A phenylalanine stands on a helix of DNA-damage-inducible protein I, among nonpolar side chains and within reach of glutamine and glutamate residues. This mixed surface is the site for a nanobody design.

Target sequence: MRINITLDKEQKLGQQIIDAFQNEITHRVQCVFPATKVNVKKGSMTGVEAIGFDKEADRETLGSILQEIWEDDSWR

Starting nanobody: QLQLVESGGGLVQAGGSMRLSCAASGSVRNHLMGWHRQAPGKQRELVAAIYLEAIEYDDSVKGRFTISRDNTKNTVYLQMNSLKVEDTAVYYCARWDGSLLRPGYWGQGTQVTVSS

Structure prediction before any mutation:
Amino acid sequence: MRINITLDKEQKLGQQIIDAFQNEITHRVQCVFPATKVNVKKGSMTGVEAIGFDKEADRETLGSILQEIWEDDSWR
Amino acid sequence: QLQLVESGGGLVQAGGSMRLSCAASGSVRNHLMGWHRQAPGKQRELVAAIYLEAIEYDDSVKGRFTISRDNTKNTVYLQMNSLKVEDTAVYYCARWDGSLLRPGYWGQGTQVTVSS
Repeated sequence: MRINITLDKEQKLGQQIIDAFQNEITHRVQCVFPATKVNVKKGSMTGVEAIGFDKEADRETLGSILQEIWEDDSWR
Repeated sequence: QLQLVESGGGLVQAGGSMRLSCAASGSVRNHLMGWHRQAPGKQRELVAAIYLEAIEYDDSVKGRFTISRDNTKNTVYLQMNSLKVEDTAVYYCARWDGSLLRPGYWGQGTQVTVSS
């Protein structure tokens, strides 16, 4: 299972903020999906890509984790 | 709906200090929070951001401004020292959504005016 988060490269956020964000998401996701790798990068388009979450129950659980972290649905 | 309310702005002489506060109606602990400013005729620009233990500043304010927060009061602060006339702007508190693309929540702003 992998989660790839792409942030807009036009954001002026520094690498310390990006690293802290990646670490927090990794910790929260790995509490439920221990083998999941989380990667955060800058790119042309923002988005969240979840790979290997083929079961509907797993996608619903991941969605709940991410919503708890973010308190909105911007990633859906 | 999350509400952000800025306070602490006003008139100050160049070289002076001022502390801005941003009271949030919800948690700030696990969210990227920041201060932006908009001077007359300019675009809104990021001044400082804080997420967990990580802090970032715009180069124009490094060494002069300090962002901090109090998670128990759901409040974010901006301590501004050695103020310059060019720091004159409306200062906005912001919270990002989960994409980190752009702030999803903004306060109404507080005016900071630095006189020579």

All structures and outcomes here are computed, not measured, and reflect how a prediction model rates each variant's interface. Numbering is sequential along each chain and follows no antibody scheme. Each step modifies the baseline, the best design so far.

At the start, the binder's CDR2 lies along the target helix bearing Q16, I17, A20, F21 and E24. Binder L32 in CDR1 meets target L13 and I17, while CDR3 rests against target L7 and F21 and hydrogen-bonds to Q11.

## Step 1: positions 51 and 99

Changing Y to F at position 51 and S to E at position 99 leaves the ranking about the same. Binder F51 keeps the tyrosine's contacts with target A20 and F21 and trades I17 for E24. Binder S99 only grazes the target, and E99 finds no steady partner. The tyrosine hydroxyl seems dispensable here, although the substitutions could offset each other. Neither is kept.

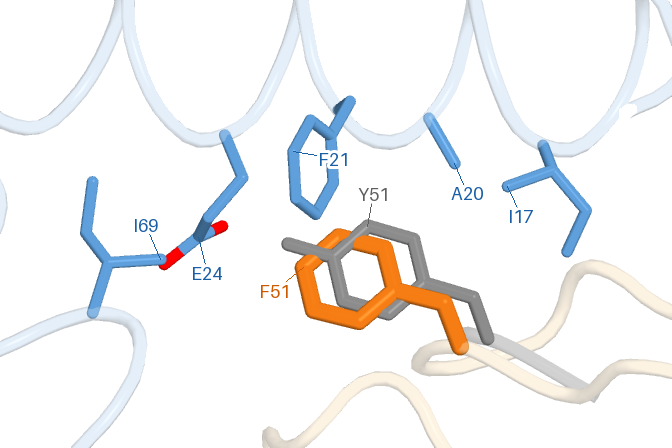
Y to F at position 51, with the old side chain in gray, the new one in orange, and target I17, A20, F21, E24 and I69 in blue. Only one of the repeated predictions is pictured each time, with dashes for its possible hydrogen bonds; a bond that most other predictions lack is treated as absent in the text.

## Step 2: position 53

The predicted effect of E to G at position 53 is neutral. Neither residue makes lasting contact with the target, which probably explains why a whole charged side chain can go, even in CDR2. The baseline stays.

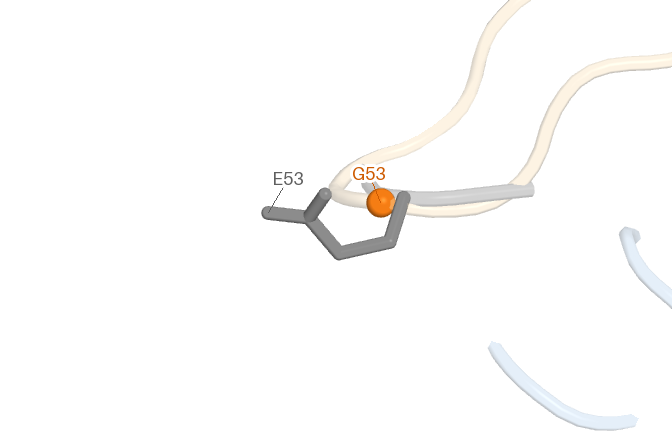
E to G at position 53, with no target residue near enough to draw.

## Step 3: position 56

E to R at position 56 ranks far worse and is dropped. Binder E56 lies against target G14, Q16 and I17 and hydrogen-bonds to the Q16 backbone, whereas the arginine variant cannot be placed reliably. The first turn of a helix exposes backbone NH groups that suit a carboxylate, so a long, positive side chain is plausibly a mismatch.

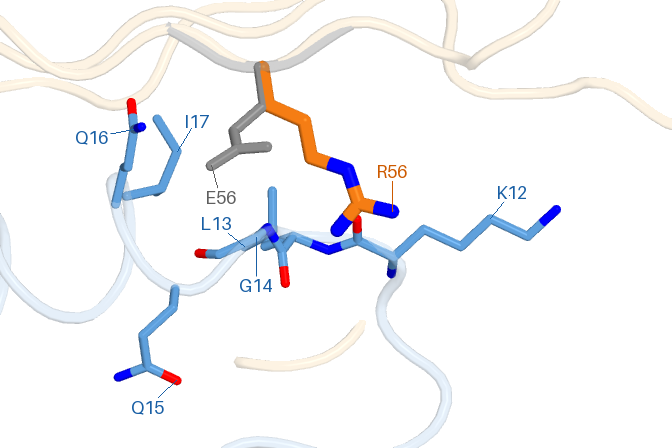
E to R at position 56, laid onto the earlier pose beside target K12 through I17.

## Step 4: position 100

With L to N at position 100, the design performs about equally in silico, and the baseline stands. The leucine contacts target L7 and F21, while the asparagine only brushes T46. Hydrogen bonds from CDR3 to target Q11 and W70 disappear, but binder L101 gains packing against W70, A49 against I17 and P103 against Q11. The rearrangement appears to repay what it costs.

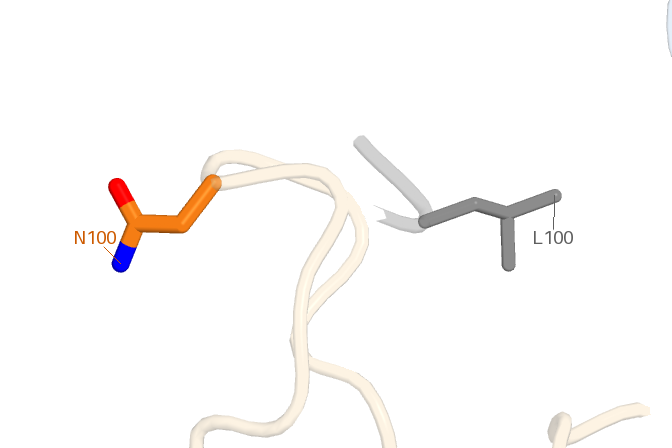
L to N at position 100, with the old binder laid onto the new pose and no target residue in drawing range.

## Step 5: positions 30 and 56

Together, N to Q at position 30 and E to D at position 56 are predicted to boost binding, and both enter the baseline. Binder Q30, like the asparagine, only skims target R28 and I69. Binder D56 keeps the negative charge on a shorter arm, giving up packing on target Q16 and I17 and moving its hydrogen bond to the G14 backbone. The visible change is at position 56, but neither substitution is tested alone, so the credit belongs to the pair.

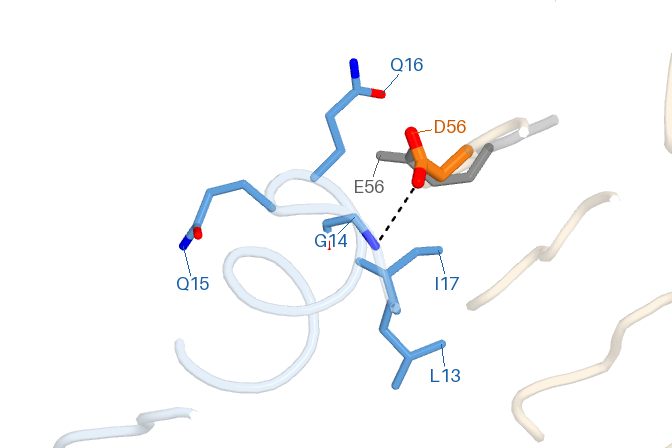
E to D at position 56, beside target L13, G14, Q15, Q16 and I17.

## Step 6: position 100

L to I at position 100 makes little predicted difference and is not retained. The isoleucine keeps target L7 and F21 and adds L13, but loses the backbone hydrogen bond to Q11. Elsewhere, binder S99 gains a hydrogen bond to target W70, and binder D56 stops packing against G14. The exchange looks roughly even.

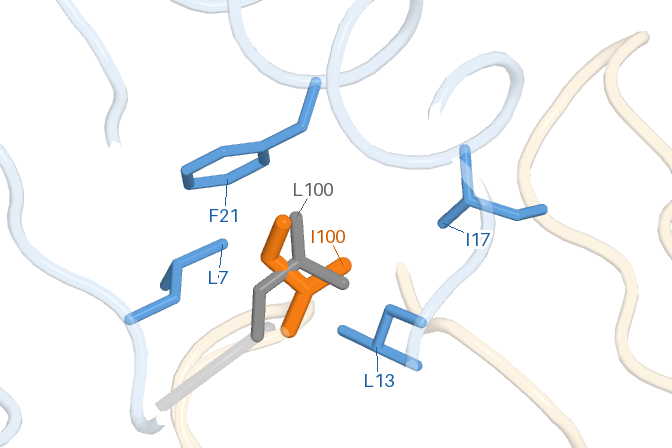
L to I at position 100, among target L7, L13, I17 and F21.

## Step 7: positions 30 and 31

The combination of Q to W at position 30 and H to T at position 31 is expected to hurt, and it is set aside. Old and new residues alike make only glancing contact, and binder R95 even gains a salt bridge to target E71. The contacts do not explain the decline or show which substitution causes it.

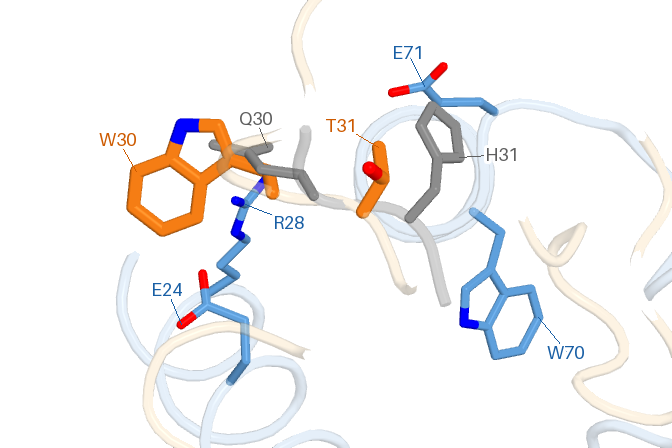
Q to W at position 30 and H to T at position 31, near target E24, R28, W70 and E71.

## Step 8: position 51

Y to W at position 51 underperforms in silico, so tyrosine stays. The larger ring holds target A20 and F21, leaves I17 and reaches E24 and I69. Binder L46 and D56 gain contacts, but binder W96 loses its hydrogen bond to target Q11. Making room for the indole may shift the interface at some cost to CDR3.

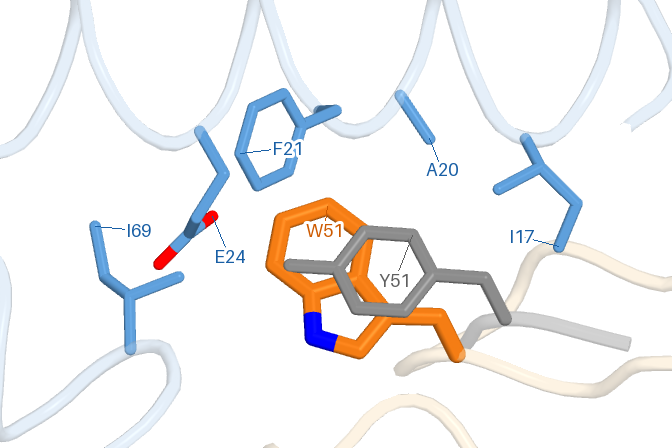
Y to W at position 51, facing target I17, A20, F21, E24 and I69.

## Step 9: position 51

For Y to I at position 51, the predicted effect is strongly negative, and the baseline is unchanged. The tyrosine spans target I17, A20 and F21, while the isoleucine variant has no dependable binding geometry. Hydrophobicity alone seems insufficient: a short, branched side chain probably cannot cover this helix face as a flat ring does.

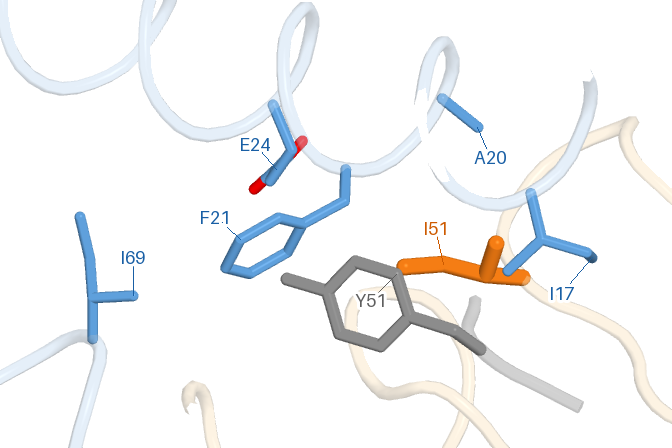
Y to I at position 51, with target I17, A20, F21, E24 and I69.

## Step 10: position 32

L to G at position 32 is predicted to diminish binding sharply and is discarded. Binder L32 bridges target L13 and I17, and with glycine the model settles on no convincing complex. Removing the side chain may leave a gap over this nonpolar patch, loosen CDR1, or both.

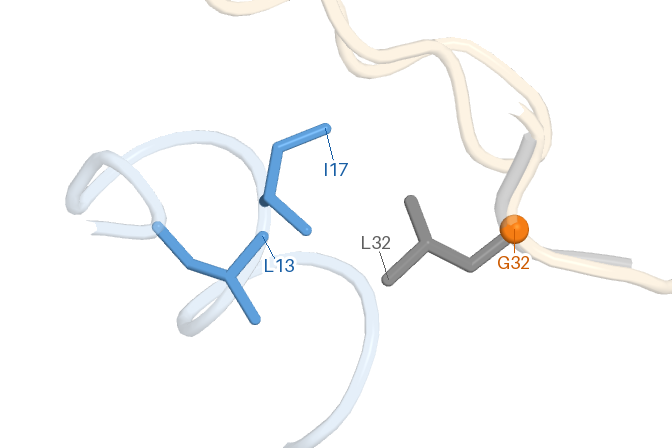
L to G at position 32, laid onto the earlier pose next to target L13 and I17.

## Step 11: position 54

A to L at position 54 ranks worse, and alanine remains. Its methyl group sits against target Q16 and I17, whereas the placement of the leucine variant is uncertain. A likely reading is that CDR2 runs too close to the helix here to admit a larger group.

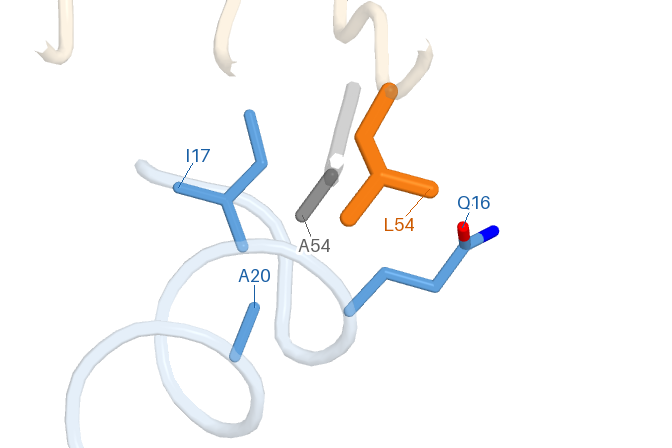
A to L at position 54, by target Q16, I17 and A20.

## Step 12: position 100

L to W at position 100 ranks level with the baseline and is not adopted. Tryptophan preserves the leucine's packing on target L7 and F21 and its backbone hydrogen bond to Q11, and extends to L13 and I17. Covering more nonpolar surface from this position brings no evident predicted benefit.

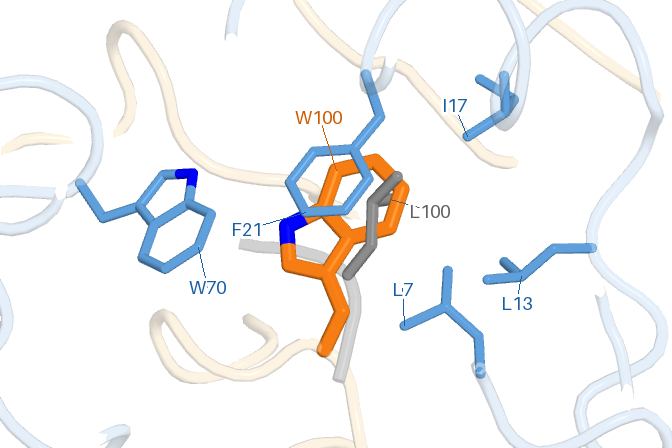
L to W at position 100, among target L7, L13, I17, F21 and W70.

## Step 13: position 32

L to T at position 32 is expected neither to help nor to hurt, so leucine is retained. Threonine keeps target L13 and releases I17, while binder L100 picks up L13 and loses its backbone hydrogen bond to target Q11. Set beside the glycine result, this suggests that a modest side chain is enough at position 32.

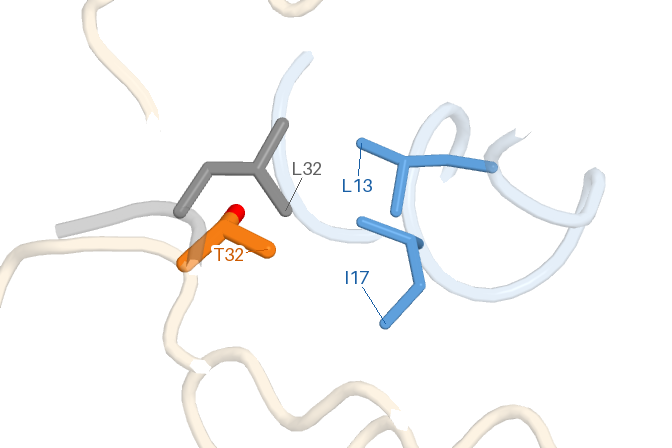
L to T at position 32, next to target L13 and I17.

## Step 14: position 100

L to S at position 100 outperforms the baseline in silico and is carried forward. Serine gives up target L7 and F21 and the backbone hydrogen bond to Q11, and merely grazes T46. Its neighbour, binder L101, now settles against target L7 and W70, and binder A49 meets target I17.

A small polar residue apparently lets the loop repack around L101. Asparagine produces a similar shift in step 4 without a gain, perhaps because it also sacrifices hydrogen bonds made by binder W96, G98 and L101.

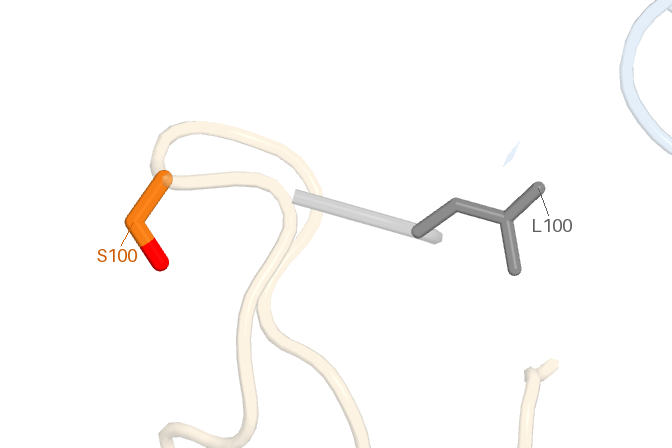
L to S at position 100, with the old binder laid onto the new pose and no target residue close enough to show.

## Step 15: position 100

S to Y at position 100 has a negative predicted effect, and serine stays. The ring reaches target F21 and W70, which serine does not, but binder L101 loses L7 and W70. This supports the idea that a bulky residue at position 100 competes with its neighbour for the same surface.

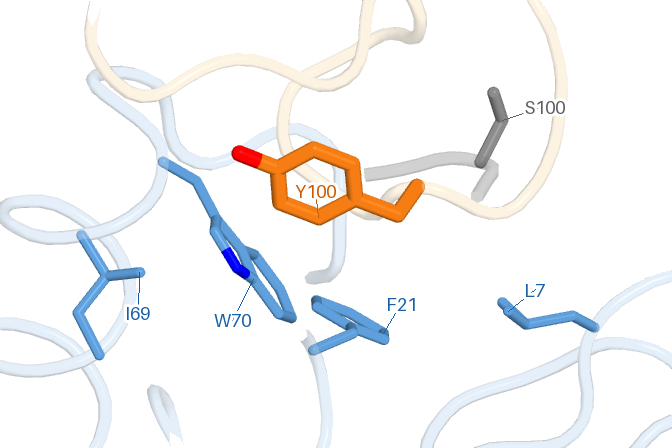
S to Y at position 100, with the old binder laid onto the new pose near target L7, F21, I69 and W70.

## Step 16: position 51

On the present baseline, Y to W at position 51 ranks about the same and is not kept. By now the tyrosine also touches target W70 and hydrogen-bonds to it. Tryptophan loses that bond and target I17 but adds E24 and I69, while binder D56 shifts its hydrogen bonding from the backbone of target G14 to that of Q16 and I17. The contrast with step 8 suggests that the cost of a larger ring depends on the surrounding interface.

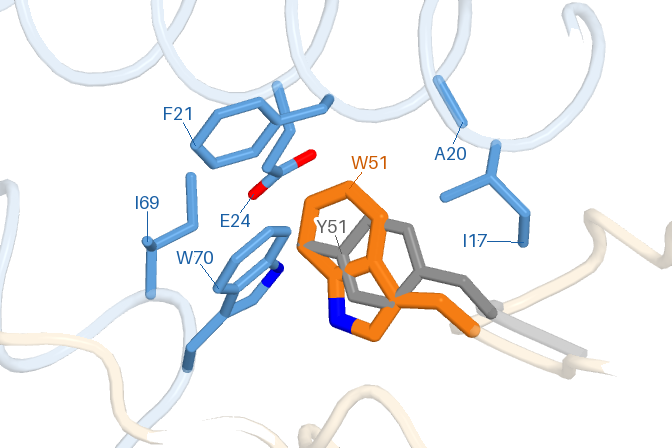
Y to W at position 51, facing target I17, A20, F21, E24, I69 and W70.

## Step 17: positions 30 and 51

Pairing Q to H at position 30 with Y to M at position 51 is predicted to diminish binding, and both are dropped. Unlike the glutamine, binder H30 hydrogen-bonds to target E24. Binder M51 covers target A20, F21 and E24 but loses I17 and W70, and binder H31, L46 and L52 also shed contacts. Loss of the ring would fit the other results at position 51, though the pair does not isolate it.

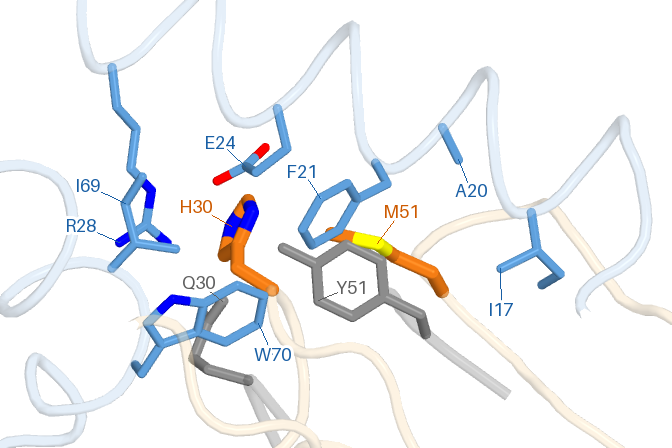
Q to H at position 30 and Y to M at position 51, with target I17, A20, F21, E24, R28, I69 and W70.

## Step 18: position 103

P to F at position 103 is expected to help and joins the baseline. Proline scarcely reaches target Q11, whereas phenylalanine lies against L13. Binder L32 moves from target L13 to F21, binder Y51 releases I17, and binder D56 exchanges its hydrogen bond to the G14 backbone for one to Q16. The new ring plausibly covers the target leucine and frees L32 to pack elsewhere.

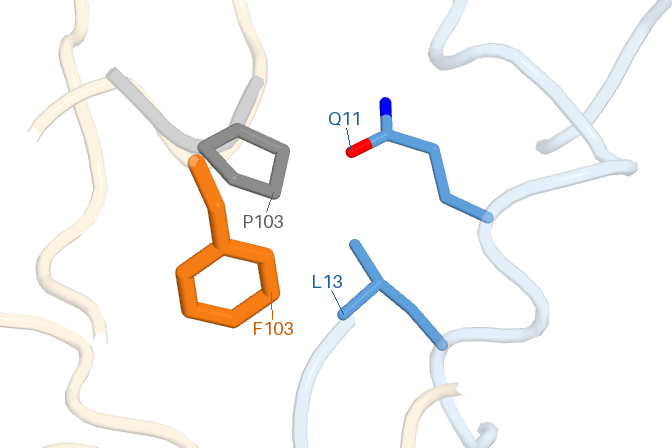
P to F at position 103, beside target Q11 and L13.

## The resulting design

The best design overall is: QLQLVESGGGLVQAGGSMRLSCAASGSVRQHLMGWHRQAPGKQRELVAAIYLEAIDYDDSVKGRFTISRDNTKNTVYLQMNSLKVEDTAVYYCARWDGSSLRFGYWGQGTQVTVSS

It carries N to Q at position 30, E to D at position 56, L to S at position 100 and P to F at position 103. It ranks far better than the start, and its interface is predicted with moderate confidence.

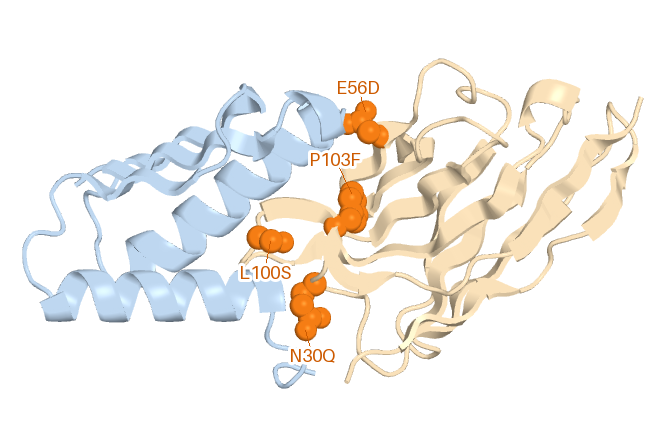
The whole final complex, with the target in pale blue, the binder in pale orange and the side chains that differ from the start as orange spheres.

## What the target asks of a binder

The predictions favor nonpolar cover for target L7, L13, I17, F21 and W70, shared among several binder residues. In CDR3 this comes from W96, L101 and F103, with a small serine at position 100 that appears to leave room for L101. Binder position 51 does best with an aromatic ring against target A20 and F21, tyrosine being more dependable than tryptophan. Position 32 needs a side chain, with leucine or threonine serving. At the start of the target helix, the favored residues are a small alanine at position 54 and an acid at position 56 that can accept backbone hydrogen bonds.

The predictions weigh most heavily against arginine at binder position 56, isoleucine at 51 and glycine at 32. They also disfavor leucine at 54 and tyrosine in place of serine at 100. Added bulk is best judged by what it does to its neighbours as well as by the contacts it makes.